# Antibody variants against ribosomal protein uL24

Target, large ribosomal subunit protein uL24: MQKIRRDDEIIVIAGKDKGKRGKVLKVLADDRLVIGGVNLVKRHTKPNPMAGVQGGIVEKEAPLHASNVAIFNGETNKADRVGFKVEDGKKIRVFKSTQKAVDA

Starting antibody Fv: VH: EVQLVESGGGLVQPGGSLRLSCAASGFTFSDHSMNWVRQAPGKGLEWVGQILSKKYSYTTHYAESVKGRFTISRDDSKNSLYLQMNSLKTEDTAVYYCARGSTVGGRIDYWGQGTTVTVSS VL: DIVMTQTPLSLSVTPGQPASISCKSSQSLVWGWVLEVLNWVLQKPGQSPQRLIYEYYKLDSGVPDRFSGSGSGTDFTLKISRVEAEDVGVYYCMQMKTNPTFGQGTKLEIK

This is the structural model for those sequences.
Amino acid sequence: MQKIRRDDEIIVIAGKDKGKRGKVLKVLADDRLVIGGVNLVKRHTKPNPMAGVQGGIVEKEAPLHASNVAIFNGETNKADRVGFKVEDGKKIRVFKSTQKAVDA
Amino acid sequence: EVQLVESGGGLVQPGGSLRLSCAASGFTFSDHSMNWVRQAPGKGLEWVGQILSKKYSYTTHYAESVKGRFTISRDDSKNSLYLQMNSLKTEDTAVYYCARGSTVGGRIDYWGQGTTVTVSS
Amino acid sequence: DIVMTQTPLSLSVTPGQPASISCKSSQSLVWGWVLEVLNWVLQKPGQSPQRLIYEYYKLDSGVPDRFSGSGSGTDFTLKISRVEAEDVGVYYCMQMKTNPTFGQGTKLEIK
């Protein structure tokens, strides 16, 4: 069972983006994540006039390792850890600090 | 405020012709590609075609279902988009939406209210 | 043409509960290594379509943050964390990498 999943709110705990919050957009192999607004890199992109893409230099989120982030607990307004609890016969993710469900 | 207002819809017999207009305001019309999207009664959305801006030589693209029968044009001095529909078929019956092309993100970003075209004998 | 497949085609949700809509494309929607040209569009009853999400995850202006988009390449998801009565309508995914094509639509209803 994955601790960090697509659509989780996370906070960056290491590196140049430390303290930034974002939503997990993609979960990749080898514990890498793509997070909205985090780890922005600049890439040259071809124009696509049909799609309305001007091209040129575009910022996009590059993958980063999950060890650089923590789940964000909106109730405590702090980084937290993911735990598991059995509820109604199913294992669910919970915030370790509050024991409340990560998925509302 | 971006506004797109379609007009010219109505009832037409199969094989007939109809010309739709779209009046644009609230943005620099000449900088944007423009699209027509239609929706048959009780059905989903279907892209009809587009015309690019002057920067891209007003190049047009069409869905296969309308190629050779429909012609998209624009007049940047009047902030207007047009759809000339010829050889109309009953399957062309739909609400026709004028839609602005976005400059970033690869999407249609604003839609008009639509104008209804009914093709029946 | 790129085929867009939505699931489910119909969704009935109790107010306050989450909703999730899947969209799969027949080929990658990545453009130029950096952009995934997938949009989500909502058509409320009796209204014209309106944009919700562009570049698969970016919320349009005025869209509540209970809406979110995620995905990669060919698999995309729209989520509503807490469905409200105003969210009723038909949701379409749309690609613009090539000639634009739409998913079949997902009708969201309140039960």
């Amino acid at each position: 069972m994955q601790k960090i999943r697509r659509d989780d709110e996370i906070i960056v705990i290491a590196g140049k983006d430390k303290g930034k919050r974002g939503k997990v957009l993609k979960v990749l192999a080898d514990d890498r994540l793509v997070i909205g607004g985090v780890n922005l890199v600049k890439r040259h992109t071809k124009p696509n006039p049909m799609a309305g893409v001007q091209g040129g230099i575009v910022e996009k989120e590059a993958p980063l390792h999950a060890s650089n982030v923590a789940i964000f607990n909106g109730e405590t307004n702090k980084a937290d850890r993911v735990g598991f609890k059995v509820e109604d016969g199913k294992k669910i993710r919970v915030f370790k600090s509050t024991q409340k469900a990560v998925d509302a | 405020e971006v506004q797109l207002v379609e007009s010219g819809g109505g009832l037409v017999q199969p094989g007939g012709s109809l010309r739709l207009s779209c009046a644009a305001s609230g943005f620099t019309f000449s900088d944007h590609s423009m699209n027509w999207v239609r929706q048959a009664p009780g059905k989903g959305l279907e892209w009809v075609g587009q015309i690019l801006s002057k920067k891209y030589s007003y190049t047009t693209h069409y869905a296969e279902s309308v190629k050779g029968r429909f012609t998209i044009s624009r007049d940047d001095s009047k902030n207007s988009l047009y759809l000339q529909m010829n050889s109309l078929k009953t399957e062309d019956t739909a609400v026709y939406y004028c839609a602005r092309g976005s400059t970033v993100g690869g999407r249609i970003d604003y839609w008009g209210q639509g104008t209804t075209v009914t093709v029946s004998s | 043409d790129i085929v867009m497949t939505q699931t489910p085609l119909s969704l009935s949700v109790t107010p306050g509960q989450p909703a999730s809509i899947s969209c799969k494309s027949s080929q990658s929607l990545v453009w130029g290594w950096v952009l995934e040209v997938l949009n989500w569009v909502l058509q409320k009853p009796g209204q014209s379509p309106q944009r919700l999400i562009y570049e698969y995850y970016k919320l349009d202006s005025g869209v509540p943050d209970r809406f979110s988009g995620s995905g990669s390449g060919t698999d995309f998801t729209l989520k509503i964390s807490r469905v409200e009565a105003e969210d009723v309508g038909v949701y379409y995914c749309m690609q613009m990498k090539t000639n634009p094509t739409f998913g079949q639509g997902t009708k969201l209803e309140i039960k």

The site on uL24 included a stretch from R43 to E61, whose strands and loops flanked a short helical turn at P49, M50 and A51. It also took in the strand from K23 to K26, along with R6 and D7. Binding outcomes and structures here all came from calculation, and none was measured.

Antibody residues carry H: for the heavy chain or L: for the light chain, and target residues have no prefix. Numbering is sequential along each chain. Each round was built on and compared with the best design so far, called the reference. The first reference was the starting Fv, which could not be placed on the target with confidence.

## The CDR loops and nearby framework

Round 1 made L:W31Y in CDR-L1, and predicted binding stayed about the same. One aromatic ring replaced another, but neither version had a reliable pose from which to read contacts. The tryptophan was retained.

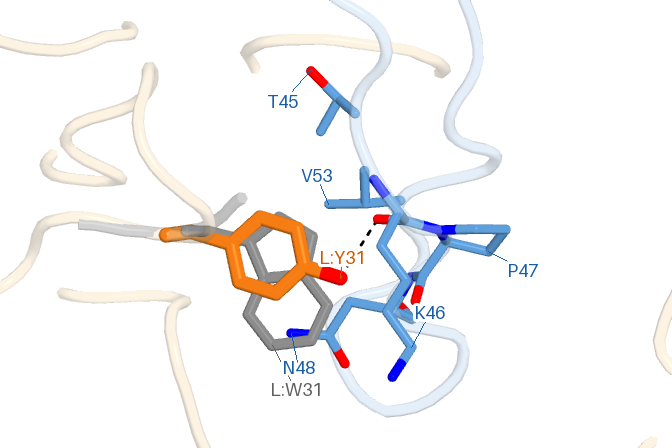
L:W31Y, with the old side chain in gray, the new one in orange, and target residues T45 to N48 and V53 in blue. The close-ups each come from a single predicted structure, whose polar contacts are dashed; some don't hold up in repeat predictions, and the text doesn't count them.

Round 2 tried L:W31E, which the calculation disfavored. The pose remained uncertain. Since tyrosine had been tolerated, the position may have suited a broad ring better than a flexible, charged side chain.

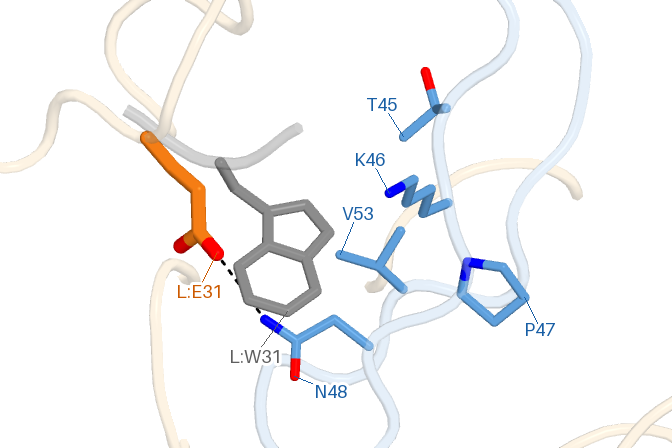
L:W31E with target residues T45 to N48 and V53.

In round 3, H:Y56R in CDR-H2 left predicted binding essentially unchanged. The arginine lay against target P49, plausibly using the hydrocarbon part of its side chain, but this brought no advantage and the mutation was dropped.

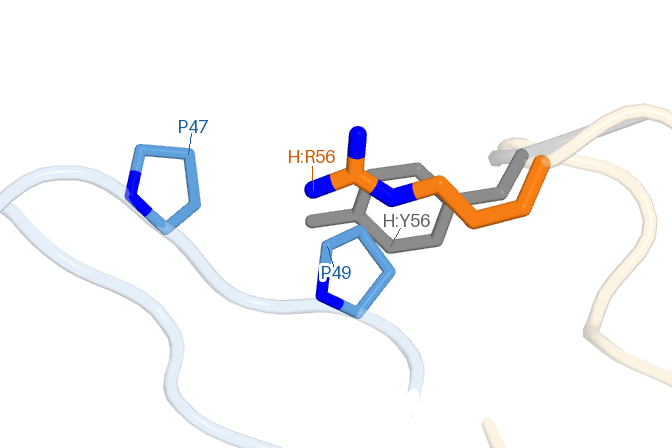
H:Y56R with target P47 and P49.

Round 4 combined CDR-H3 and framework mutations, H:V104N + L:Y57L, and predicted binding was weaker. The first made a small hydrophobic residue polar, and the second removed a ring and its hydroxyl. With no dependable pose and both changed at once, neither could be singled out.

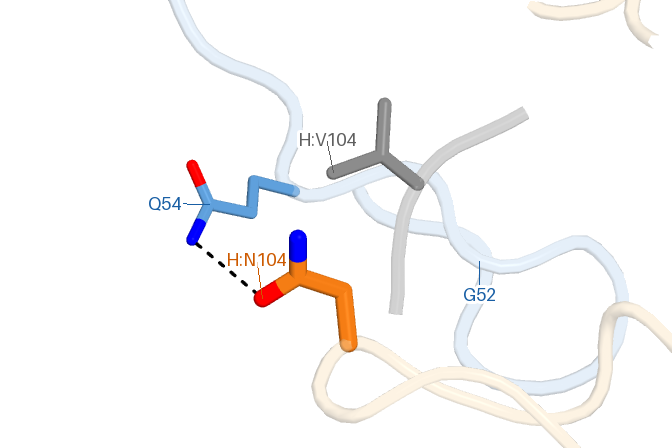
H:V104N with target G52 and Q54, the old binder laid onto the new pose.

Round 5 introduced L:G32D in CDR-L1, and predicted binding became stronger. The antibody now had a confident pose, in which the aspartate rested against T45 and K46 and hydrogen-bonded to the K46 backbone. A carboxylate can accept a bond from a backbone NH, so it probably supplied an anchor that glycine lacked. This variant became the reference.

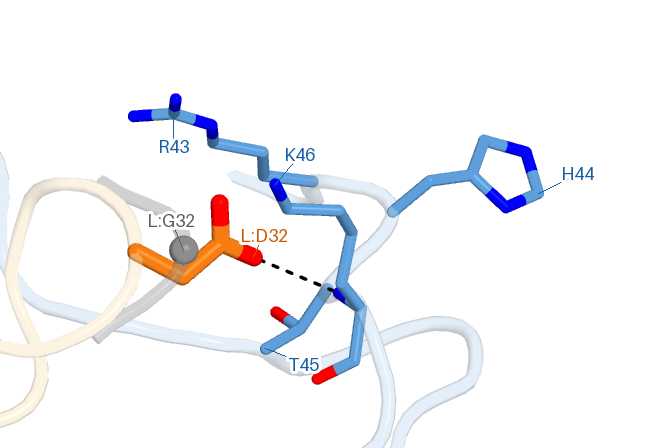
L:G32D with target residues R43 to K46.

## CDR-H3 and the light-chain framework

Round 6 tested H:R107T in CDR-H3, with no appreciable change in predicted binding. Arginine had pressed against A51 and hydrogen-bonded to its backbone, whereas threonine only grazed it. Elsewhere, L:V34 gained contact with R43 and T45, the L:K97 backbone bonded to N48, and L:W33 left R43. Gains and losses may have canceled, and the reference stood.

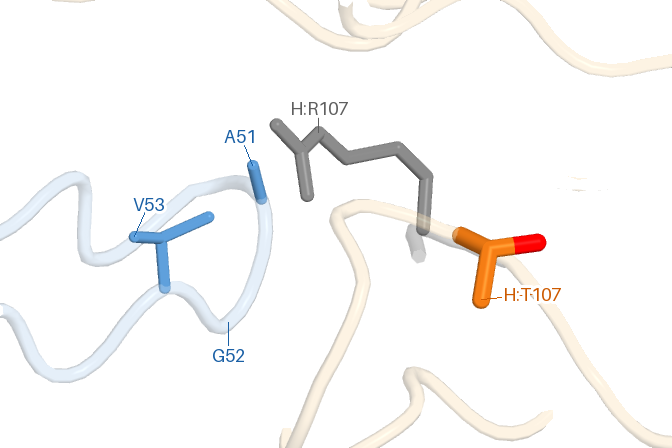
H:R107T with target A51, G52 and V53.

The framework mutation L:Y57R, in round 7, weakened predicted binding. Tyrosine had sat against L25 and E61 and hydrogen-bonded to E61. With arginine, the pose became uncertain again. Although arginine can pair with glutamate, its charge apparently could not replace the fit of the ring and hydroxyl.

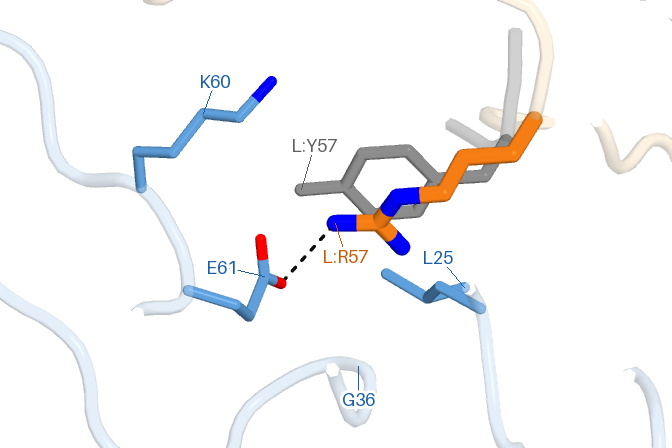
L:Y57R with target L25, G36, K60 and E61.

Round 8 made H:R107G, which was favored by the calculation and carried forward. The arginine's contacts with A51 gave way to a hydrogen bond directly between the two backbones. L:V34 gained R43 and T45 while losing K60, and the L:K97 backbone bonded to N48. Threonine had produced the same light-chain gains without benefit, so the likelier explanation was that glycine, lacking a side chain, let the main chain reach A51.

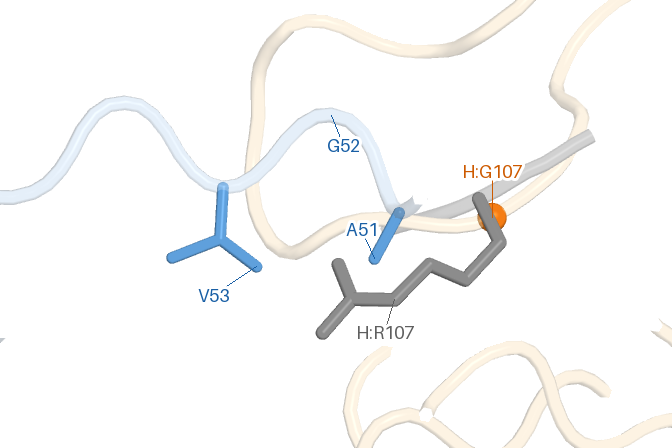
H:R107G with target A51, G52 and V53.

With L:Y56I in round 9, predicted binding was weaker. This framework tyrosine had covered L25 and K26, while isoleucine made no lasting target contact. K26 also lost its salt bridge to L:E36 and its contact with L:S72. L:E36 paired with K60 instead and L:Y57 met G36, but these did not compensate. The shorter, branched side chain probably could not span the strand as the ring had.

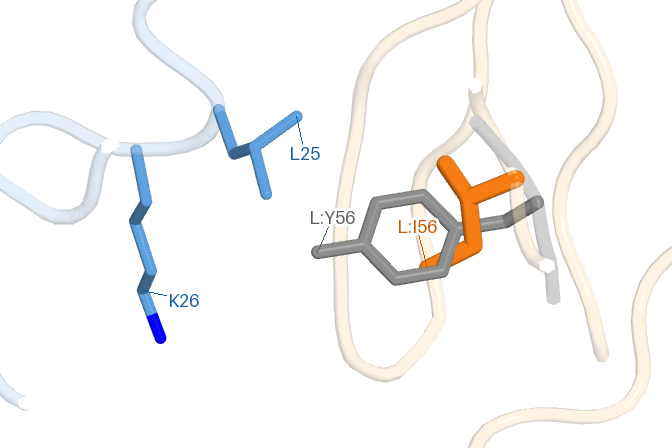
L:Y56I with target L25 and K26.

Round 10 put H:S102M into CDR-H3, and the calculation disfavored it. Serine had only brushed A51 and G52, and methionine only brushed Q54, while L:Y57 gained packing against E61. The longer hydrophobic side chain found little to cover, but the contacts did not explain the decline.

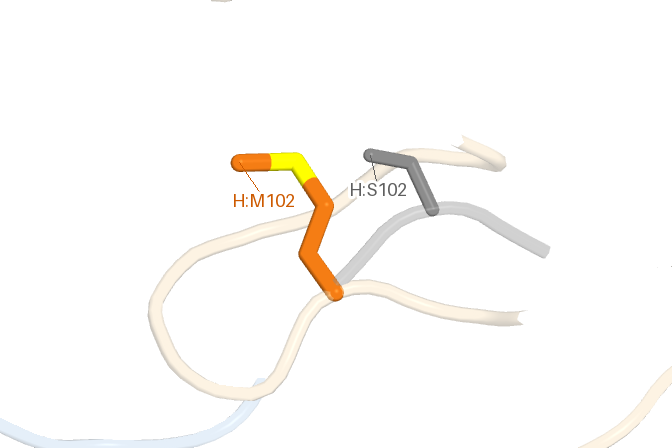
H:S102M, with no target residue near enough to be drawn.

## The K46–P49 segment and the L25–E61 patch

Round 11 paired H:Y56F + L:K97N, and predicted binding held level. Phenylalanine lay against P49 just as tyrosine had, suggesting that the hydroxyl was dispensable there. In CDR-L3, the bond to N48 came from the backbone and survived the change from lysine to asparagine. Neither mutation was kept.

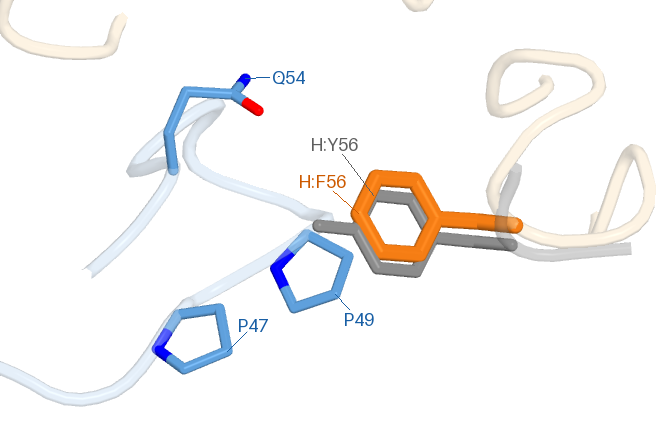
H:Y56F with target P47, P49 and Q54.

Round 12 tested L:Y57L alone and gave weaker predicted binding. Leucine could not hydrogen-bond to E61 and scarcely reached L25. L:W33 gained contact with V41 and bonds to T45 and the H44 backbone, but L:V34 lost R43, L:Y56 lost L25 and L:S68 lost K23. Hydrophobic character alone seemed insufficient here, which may also have contributed to the outcome of round 4.

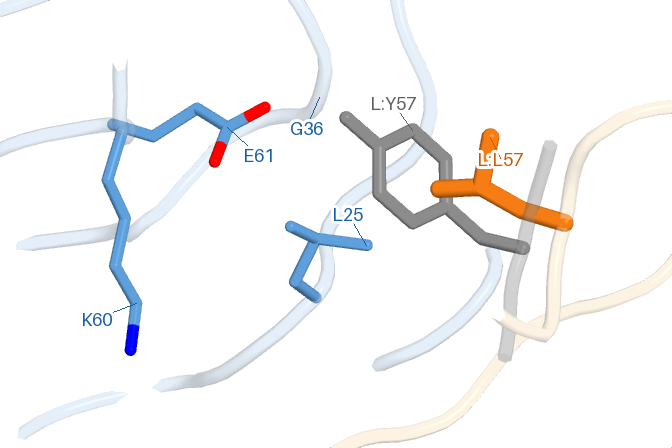
L:Y57L with target L25, G36, K60 and E61.

In round 13, L:D32L was disfavored by the calculation. Leucine still touched K46 but gave up the bond to its backbone and the contact with T45. Neighboring L:W31 lost K46 and P47, and L:K97 lost its bond to N48. Because leucine roughly resembles aspartate in shape, the comparison pointed to the carboxylate as what held this loop in place.

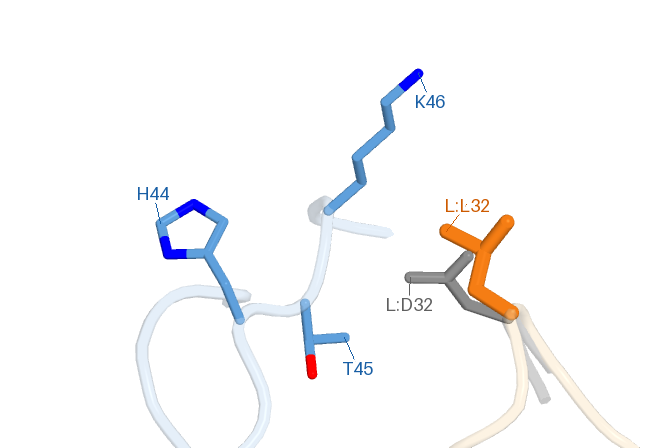
L:D32L with target H44, T45 and K46.

Round 14 made H:V104D + L:Y57S, and predicted binding weakened. Aspartate, like valine, only skimmed G52. Serine kept the contact with L25 but lost the bond to E61. The backbones of H:T103 and H:G105 gained bonds to Q54 and G52, respectively, and L:V34 traded T45 for K60. The missing E61 bond fitted the other L:Y57 results, although a cost from H:V104D could not be excluded.

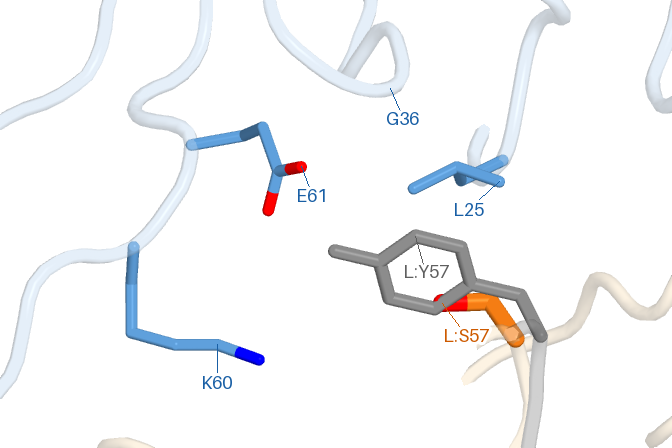
L:Y57S with target L25, G36, K60 and E61.

## Around A51, G52 and V53

H:G106N in CDR-H3, the mutation of round 15, made little difference to predicted binding. Glycine had lightly touched A51, G52 and V53, and asparagine was similarly marginal at A51 and V53. L:V34 picked up K60 and L:Y57 settled against E61, without net benefit, so the reference was unchanged.

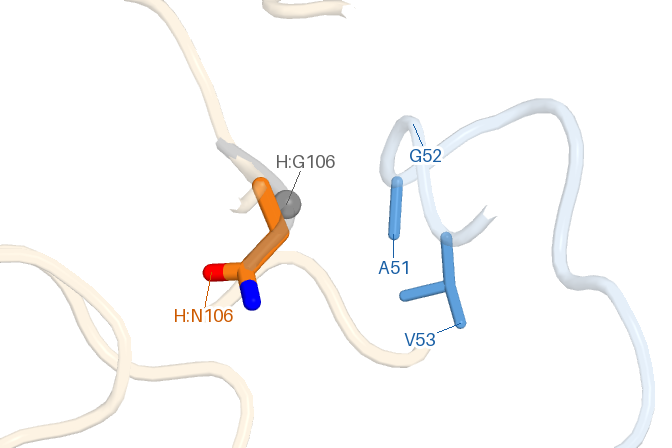
H:G106N with target A51, G52 and V53.

Round 16 made the framework mutation L:V37L, which strengthened predicted binding. Valine had hardly reached A51 and V53, whereas leucine, one carbon longer, nestled against V53. L:Y57 also gained packing against E61, while L:D32 lost T45. The extra reach probably closed a gap between hydrophobic side chains, and the mutation joined the reference.

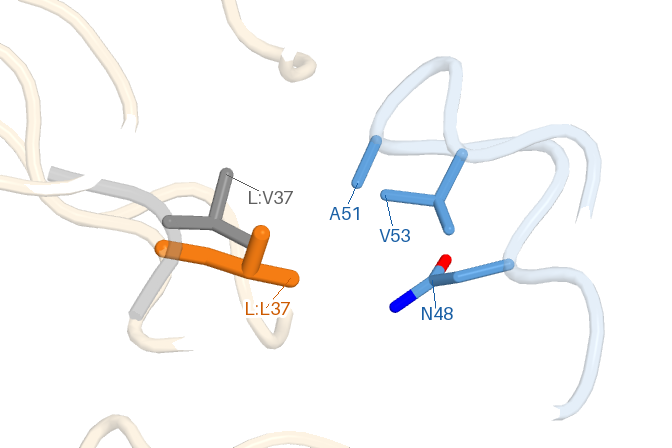
L:V37L with target N48, A51 and V53.

Round 17 combined H:G106S + L:W33G, and the calculation favored the pair, so both were kept. Serine remained at the fringe, grazing A51 and V53 where glycine had grazed A51 and G52. The framework tryptophan had held no consistent target contact, but the glycine replacing it hydrogen-bonded to K60 through its backbone. Removing the bulky ring may have freed the main chain to do this, though neither mutation was tested alone.

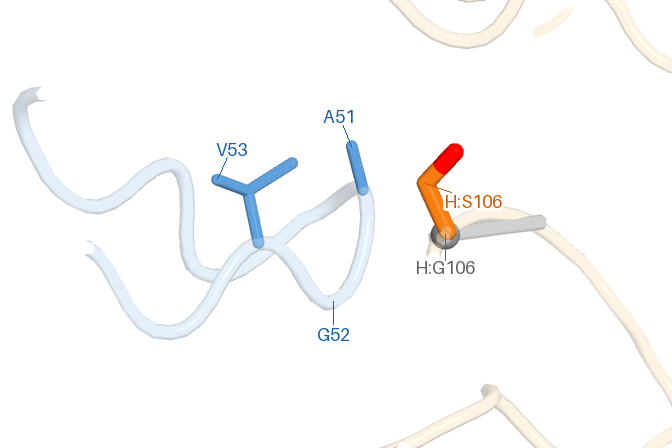
H:G106S with target A51, G52 and V53.

## The interface as a whole

The best design carried H:G106S + H:R107G + L:G32D + L:W33G + L:V37L. Its predicted binding was far stronger than that of the starting Fv, and its interface was modelled with confidence.

Its sequence: VH: EVQLVESGGGLVQPGGSLRLSCAASGFTFSDHSMNWVRQAPGKGLEWVGQILSKKYSYTTHYAESVKGRFTISRDDSKNSLYLQMNSLKTEDTAVYYCARGSTVGSGIDYWGQGTTVTVSS VL: DIVMTQTPLSLSVTPGQPASISCKSSQSLVWDGVLELLNWVLQKPGQSPQRLIYEYYKLDSGVPDRFSGSGSGTDFTLKISRVEAEDVGVYYCMQMKTNPTFGQGTKLEIK

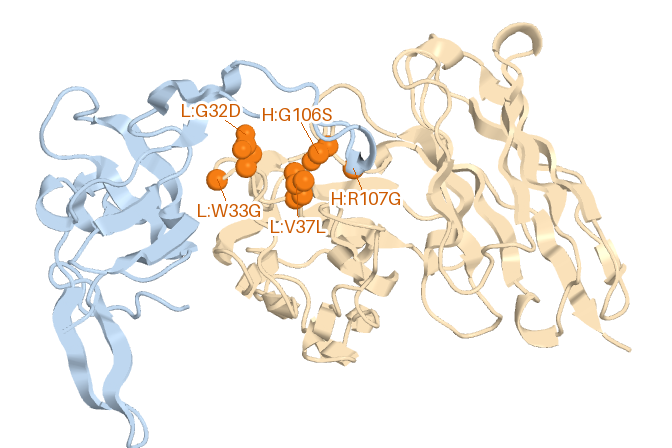
The final complex, with the target in pale blue, the binder in pale orange and the side chains that differ from the start as orange spheres.

The predictions favored a binder that hydrogen-bonded to the target's backbone and covered the nonpolar side chains nearby. That meant aspartate at L:32 for the K46 backbone, glycine at H:107 for the A51 backbone, and leucine at L:37 to reach V53. An aromatic residue suited L:31, where tryptophan lay along K46, P47 and N48. Glycine at L:33, bonded to K60, was favored in company with serine at H:106.

The light-chain framework also carried much of the interface. The calculation preferred tyrosine at L:56, across L25 and K26, and at L:57, where it both covered L25 and bonded to E61. Other modelled contacts went untested by mutation, including H:W47, H:Q50 and H:H61 around M50, the salt bridge from L:E36 to K26, and the polar contacts of L:S70, L:T77 and L:K79 with the R6–D7 patch.

H:56, beside P49, was more permissive, accepting arginine or phenylalanine. The predictions argued against glutamate at L:31, leucine or glycine at L:32, methionine at H:102, and every tested variant that replaced the tyrosine at L:56 or L:57.